Tuning a minibinder against a YjbQ family protein

The target is a YjbQ family protein from Thermoprotei, or possibly one domain of it: MPNVLEIPMKGEYDVYDITHEISKYAKENNVQNGIIIVYSKDPLVRFITIEYDADLLLDFKKLLSEIAGDNRFLKASILSPSITIPVINGRLELGSFQQIVVLDLNEREGTRKICFLAVEY

The starting design is a minibinder of 81 residues: QSRIELAEELIAILEAEGELDLEKLQSLLAEAEGDEELAEMVRKAIKDGKMNALYLIDKAEFYIEEEEEEEEEEEEEEEGN

This is the structural model for those sequences.
Amino acid sequence: MPNVLEIPMKGEYDVYDITHEISKYAKENNVQNGIIIVYSKDPLVRFITIEYDADLLLDFKKLLSEIAGDNRFLKASILSPSITIPVINGRLELGSFQQIVVLDLNEREGTRKICFLAVEY
Amino acid sequence: QSRIELAEELIAILEAEGELDLEKLQSLLAEAEGDEELAEMVRKAIKDGKMNALYLIDKAEFYIEEEEEEEEEEEEEEEGN
């Protein structure tokens, strides 16, 4: 797995479950015990840990609009530009049905670059 | 049918081409009764369709690995006695 993943996304609050790609990265890089940092330099690409459930994701988008109105950069400011996932014995330390979701706050469709960095111990 | 075989059946249903076979999933859910972890995976597949297929396949593969480790430990305990 390369340390940069390119994902076509639709913009307009599109979501993508990246959990599988993170697991694949850990396996391909033989990360047994350590952390994986997942991040993006795009100011409108953010990460959340959430169940990948259609109703919950819709409610999350609604919550963001209630908090920040229509300002996409304000929405981005309260979300994480990166996320750190511990790896123990080759497995991501995530709770059951807790997935890493990319949120695309850009207006237009495009390719988003997601970066992975492993730190082993 | 063993718990490992049930989890393998879930993976096969999720990997199959075309639409998700809901009848097979409902039957699998009935067979998974009593195994809450496996039943949760099957219920999620029924609810979400293929939206979470990769996640559920990964989760089922891990379930199989853990069950295989338990079987190996039981065999080692029997040989050690």

The site combines a helical patch around the target's T19 and H20, an acidic stretch from E51 to D55 that includes Y52, and a loop carrying R91, S96 and F97, with Q99 on the strand that follows. All structures and outcomes here are predictions, with no experimental affinity data behind them.

The binder meets this surface with its third helix. At the start, its K44 and K47 form salt bridges with the target's E51 and D53, and its M51 and N52 lie against the target's Y52. Farther along, the binder's Y55 and K59 rest on the target's F97, its L54 and D58 meet H20, and its F62 touches R91. Mutations always refer to the binder, and each trial is made on the best design so far, the running best.

The first trial assesses L54P with F62N, and predicted binding is stronger than that of the starting design. Proline keeps the leucine's contact with the target's H20, while asparagine only grazes R91, where phenylalanine rested. The binder's Y55 now reaches the target's T19, and its D58 settles against H20. Proline usually strains a helix, so a small shift in how this one sits may be involved, though neither mutation is tested alone. Both carry forward.

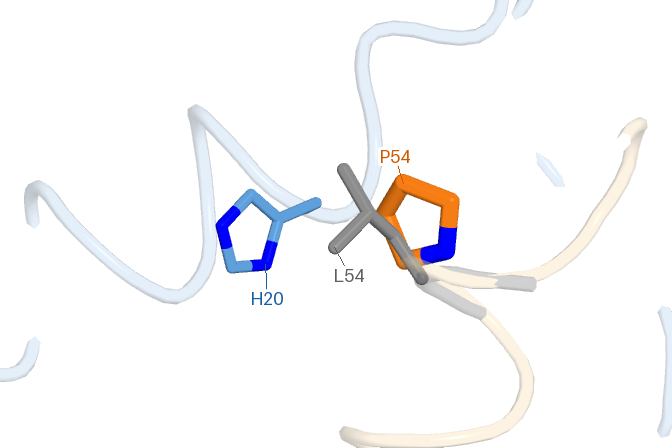
L54P beside the target's H20, with the old side chain in gray, the new one in orange and target residues in blue. The close-ups each come from a single predicted structure, whose polar contacts are dashed; a bond that most other predictions lack is treated as absent in the text.

When N52S and N62F are introduced into the running best, predicted binding is greatly weakened, and the binder has no reliable placement. Its N52 hydrogen bonds to both the target's Y52 backbone and Q99, a span that serine may be too short to cover. Since the starting design docks with F62, suspicion falls mainly on N52S, without proving it responsible.

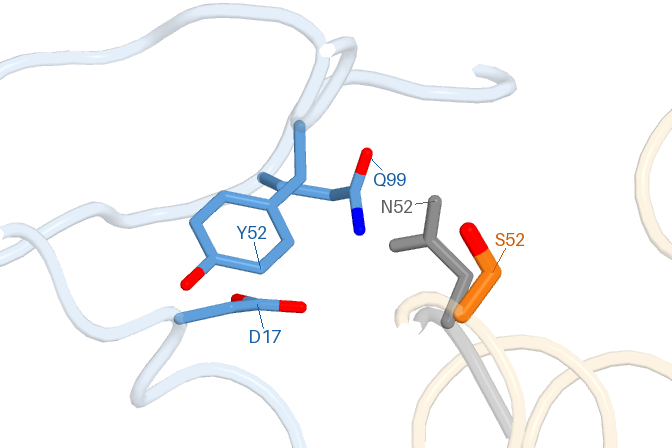
N52S laid onto the earlier design's pose, with the target's D17, Y52 and Q99.

Relative to the running best, N52R sharply weakens the predicted association. Again no convincing complex emerges, and this time position 52 alone has changed. Arginine has hydrogen bond donors to spare, but it is long and charged. The likely lesson is that this spot needs the size and geometry of asparagine's amide, which can both donate and accept.

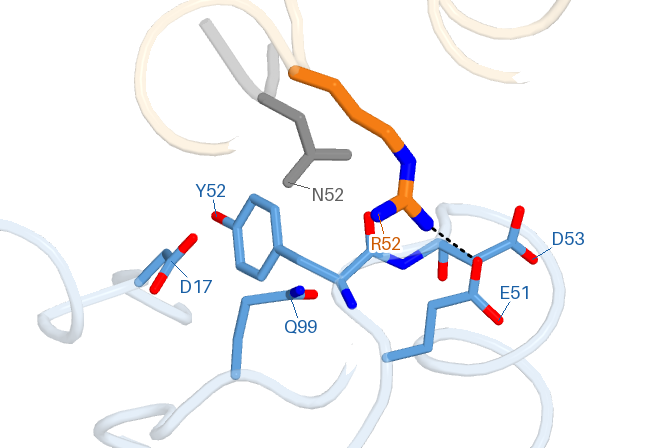
N52R with the target's D17, E51, Y52, D53 and Q99.

Introduced next, E40R is a predicted improvement for binding. The glutamate only brushes the target's S96 and F97, whereas arginine forms a salt bridge with E51 and lies against F97. A positive tip on a long stem seems well suited to an acid beside an aromatic ring. The binder's M41 also gains contact with the target's F97, and its K47 pairs with D55. In exchange, the binder's K44, L56 and K59 lose their respective links to the target's D53, F97 and S96. R40 joins the running best.

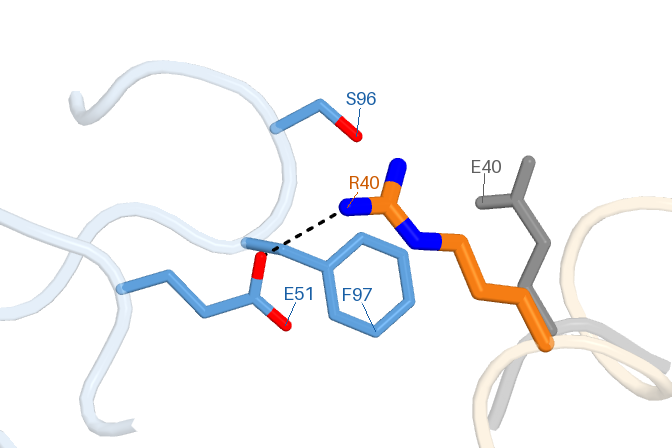
E40R with the target's E51, S96 and F97.

Carrying K44E, the binder is predicted to interact far more weakly than the running best, and it cannot be docked with confidence. The lysine pairs with the target's E51 and leans on F97. Glutamate would turn that attraction into repulsion, which plausibly explains the loss.

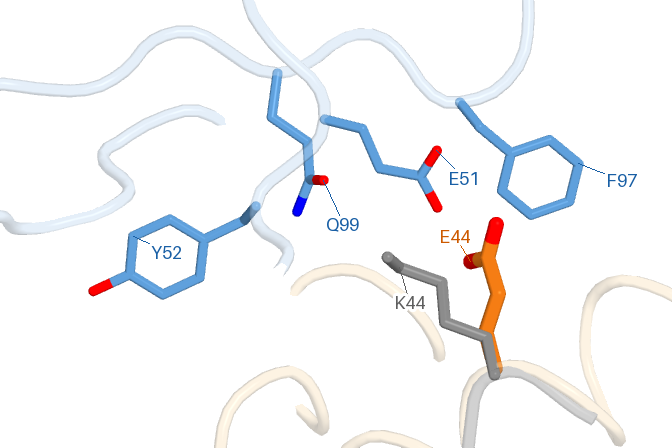
K44E laid onto the earlier design's pose, with the target's E51, Y52, F97 and Q99.

The next variant combines D48G, Y55D and K59M, and its predicted binding is much weaker, with no dependable pose. Removing the binder's D48 might relieve repulsion from the target's D53, but glycine tends to loosen a helix. Y55D gives up a ring that covers the target's T19, F97 and Q99, while K59M alters another neighbor of F97. Losing the ring is a plausible cause, although the mutations cannot be separated.

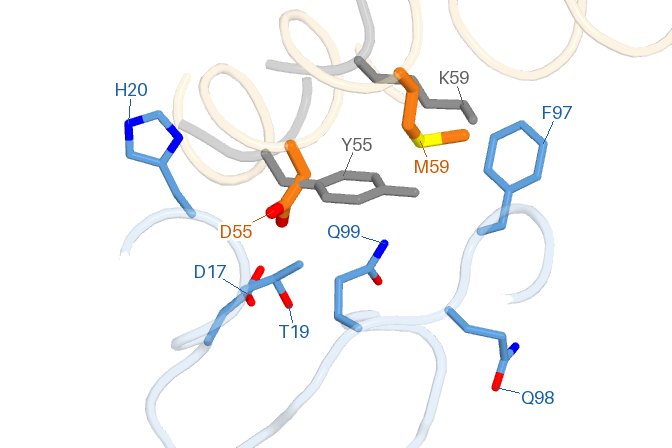
Y55D and K59M with the target's D17, T19, H20, F97, Q98 and Q99.

When D58N is introduced, predicted binding is weakened. Aspartate hydrogen bonds to the target's H20 and sits against it, while asparagine leaves H20 and merely skims S23. The binder's N62 gains contact with the target's R91, but its Y55 loses T19 and its E69 loses a salt bridge to R91. The two side chains are nearly the same size, so the histidine appears to prefer a charged acceptor.

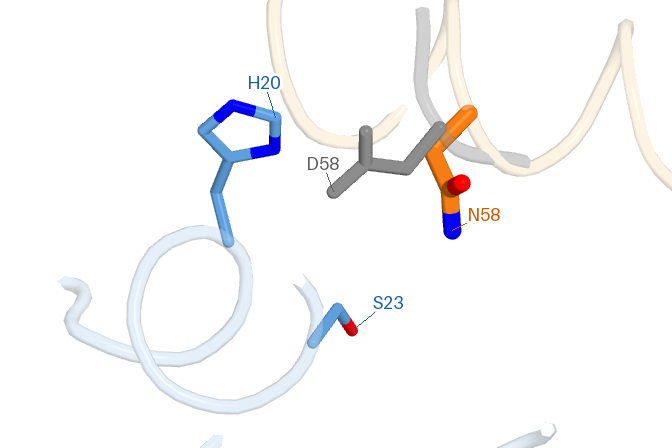
D58N with the target's H20 and S23.

Relative to the running best, E37R with M51I greatly weakens the predicted association. Position 37 goes from a glancing touch on the target's F97 to no lasting contact. Methionine stretches across the target's Y52, D53 and A54, but isoleucine reaches only Y52. The binder's K47 also loses the target's D55 and its N52 stops resting on Y52, although its N62 gains R91. A shorter, branched side chain may fit poorly at 51, but E37R could share the blame.

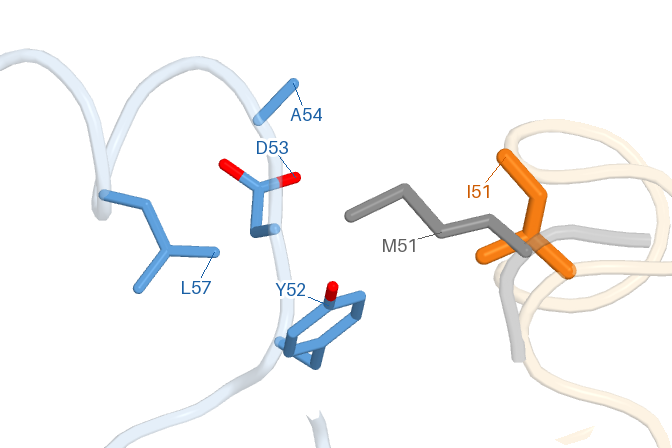
M51I with the target's Y52, D53, A54 and L57.

Together, R40A and N52S are a major setback for predicted binding, leaving no trustworthy pose. Alanine cannot supply the arginine's salt bridge to the target's E51, and serine again replaces the amide linking the target's Y52 and Q99. Either loss could matter.

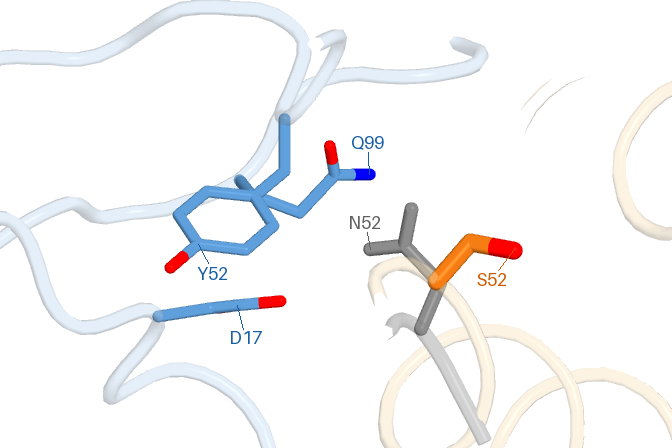
N52S with the target's D17, Y52 and Q99.

Carrying Q1P, E23A and E69A, the binder forms a predicted interaction that roughly matches the running best. Positions 1 and 23 make no lasting contact before or after. E69A removes a salt bridge to the target's R91, while the binder's N62 moves against that arginine. The bridge therefore looks dispensable, perhaps because the binder's E66 also pairs with R91. The running best stays as it is.

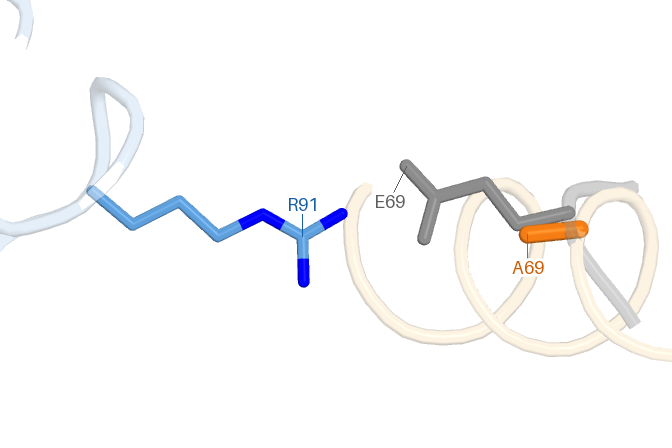
E69A with the target's R91.

For the variant with N52V and D58H, predicted binding is far weaker, and its position on the target is uncertain. Valine's side chain cannot hydrogen bond to the target's Y52 or Q99, and histidine removes the negative charge facing H20. Both positions have already proved sensitive on their own, so both may contribute.

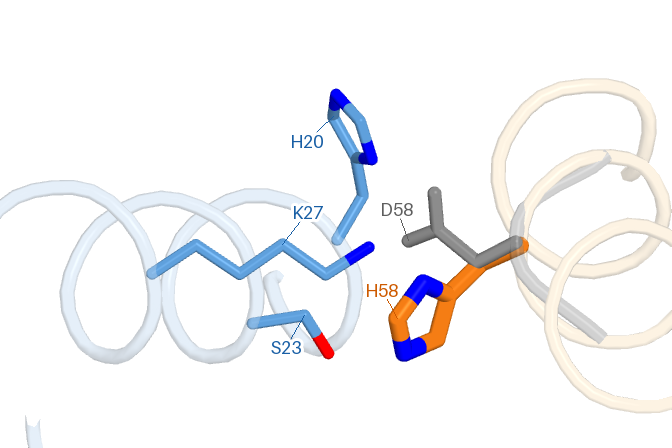
D58H laid onto the earlier design's pose, with the target's H20, S23 and K27.

When M51W is introduced, predicted binding is weakened. Tryptophan touches the target's Y52, D53 and A54 just as methionine does. Elsewhere, the binder's K44 regains a salt bridge with the target's D53, and its M41 loses F97. These contacts do not clearly explain the drop, though a bulky, rigid ring may fit less comfortably.

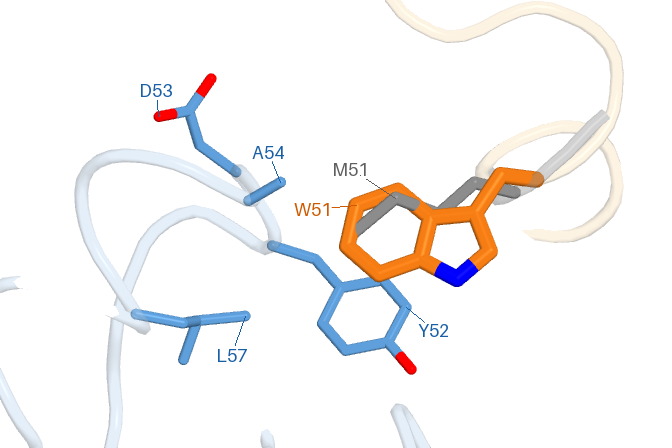
M51W with the target's Y52, D53, A54 and L57.

Relative to the running best, M51F also weakens the predicted association. Phenylalanine retains only the target's Y52, and the binder's K47 loses its salt bridge to the target's D55. Taken with isoleucine and tryptophan, this suggests that being hydrophobic is not enough here, and that methionine's slim, flexible chain follows the surface better.

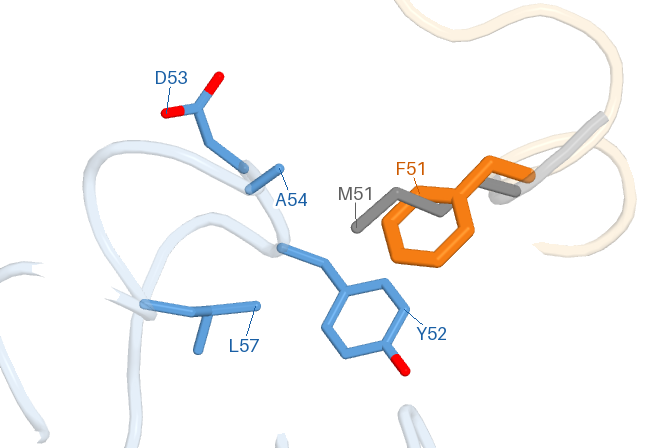
M51F with the target's Y52, D53, A54 and L57.

Introduced together, A53K, E66D and E69A are a large improvement for predicted binding. The binder's position 53 has no lasting target contact as either residue, D66 keeps the salt bridge to the target's R91, and A69 gives one up. New hydrogen bonds join the binder's K44 to the target's Q99, its D48 to the A54 backbone, and its N62 backbone to R91. The shorter acid might draw R91 closer, or the added lysine might suit an acidic site. E69A was part of a neutral trial earlier, which hints at the other mutations, but none is isolated. All three carry forward.

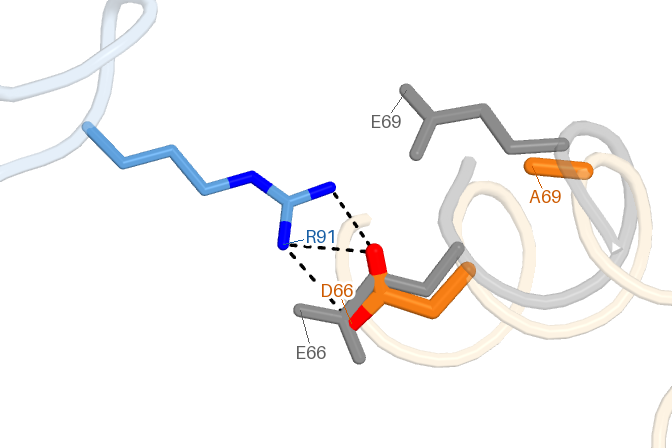
E66D and E69A with the target's R91.

Carrying E37V and R40F, the binder has a weaker predicted interaction than the running best. Valine loses the faint touch on the target's F97. Phenylalanine still lies against F97 but cannot pair with E51. The binder's M41 and K44 also lose F97, and K44 lets go of the target's Q99. This fits the idea that position 40 benefits from charge as well as packing, though E37V may contribute.

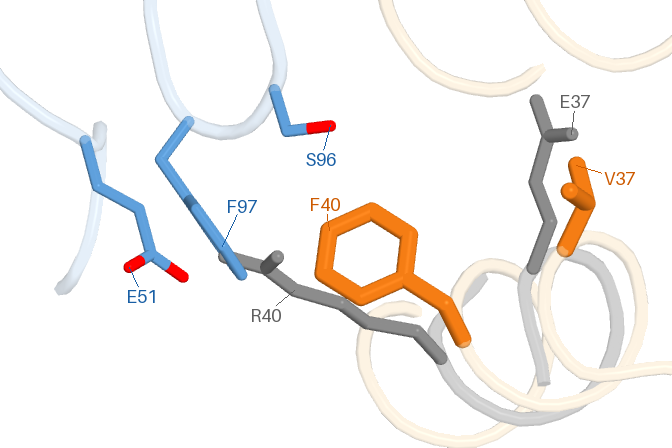
R40F and E37V with the target's E51, S96 and F97.

For the variant with E78G and G80S, predicted binding is on par with the running best. Both positions lie at the binder's tail and make no persistent target contact before or after, so little change is unsurprising. Neither mutation is kept.

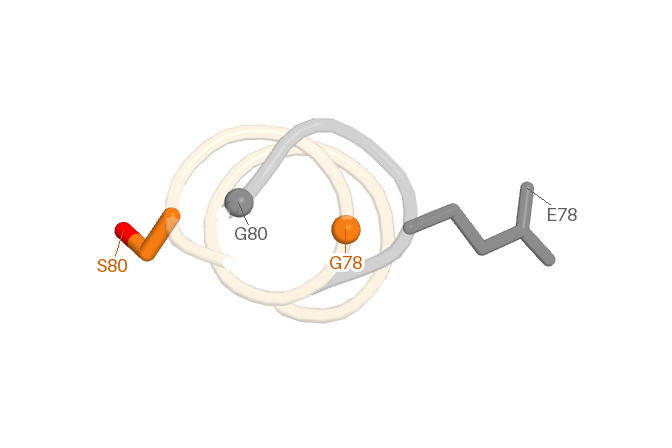
E78G and G80S, with no target residue close enough to be drawn.

The best design overall carries E40R, A53K, L54P, F62N, E66D and E69A. Its interface is modelled with confidence, and it is predicted to bind far better than the start: QSRIELAEELIAILEAEGELDLEKLQSLLAEAEGDEELARMVRKAIKDGKMNKPYLIDKAENYIEDEEAEEEEEEEEEEGN

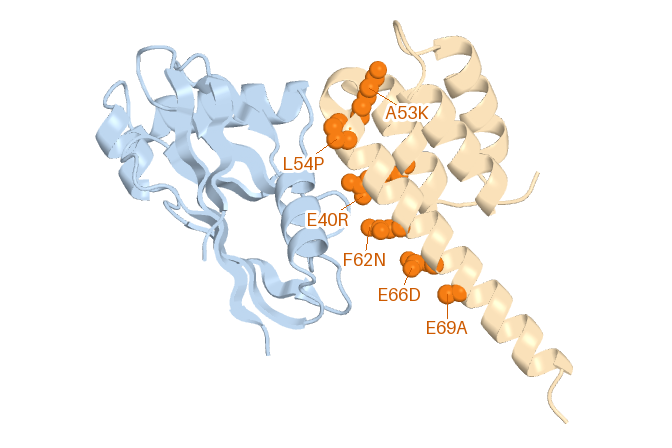
The final complex, with the target in pale blue, the binder in pale orange and side chains that differ from the start as orange spheres.

For this target, the predictions favor long, positive side chains facing the acidic stretch: the binder's R40 and K44 at the target's E51, and its K47 at D53 and D55. In the middle of the helix they favor a flexible methionine at 51 and an asparagine at 52 that links the target's Y52 backbone to Q99. The binder's Y55 covers the target's T19, F97 and Q99, with M41 and K59 also resting on F97, though none of these is tested alone. The target's H20 is best served by aspartate at 58, with P54 alongside, and its R91 is met by the binder's N62, E65 and D66.

The predictions argue against acids at binder positions 40 and 44, aromatic rings and possibly branching at 51, replacing N52, and removing the charge at 58. The binder's ends and the acid at 69 appear to matter little.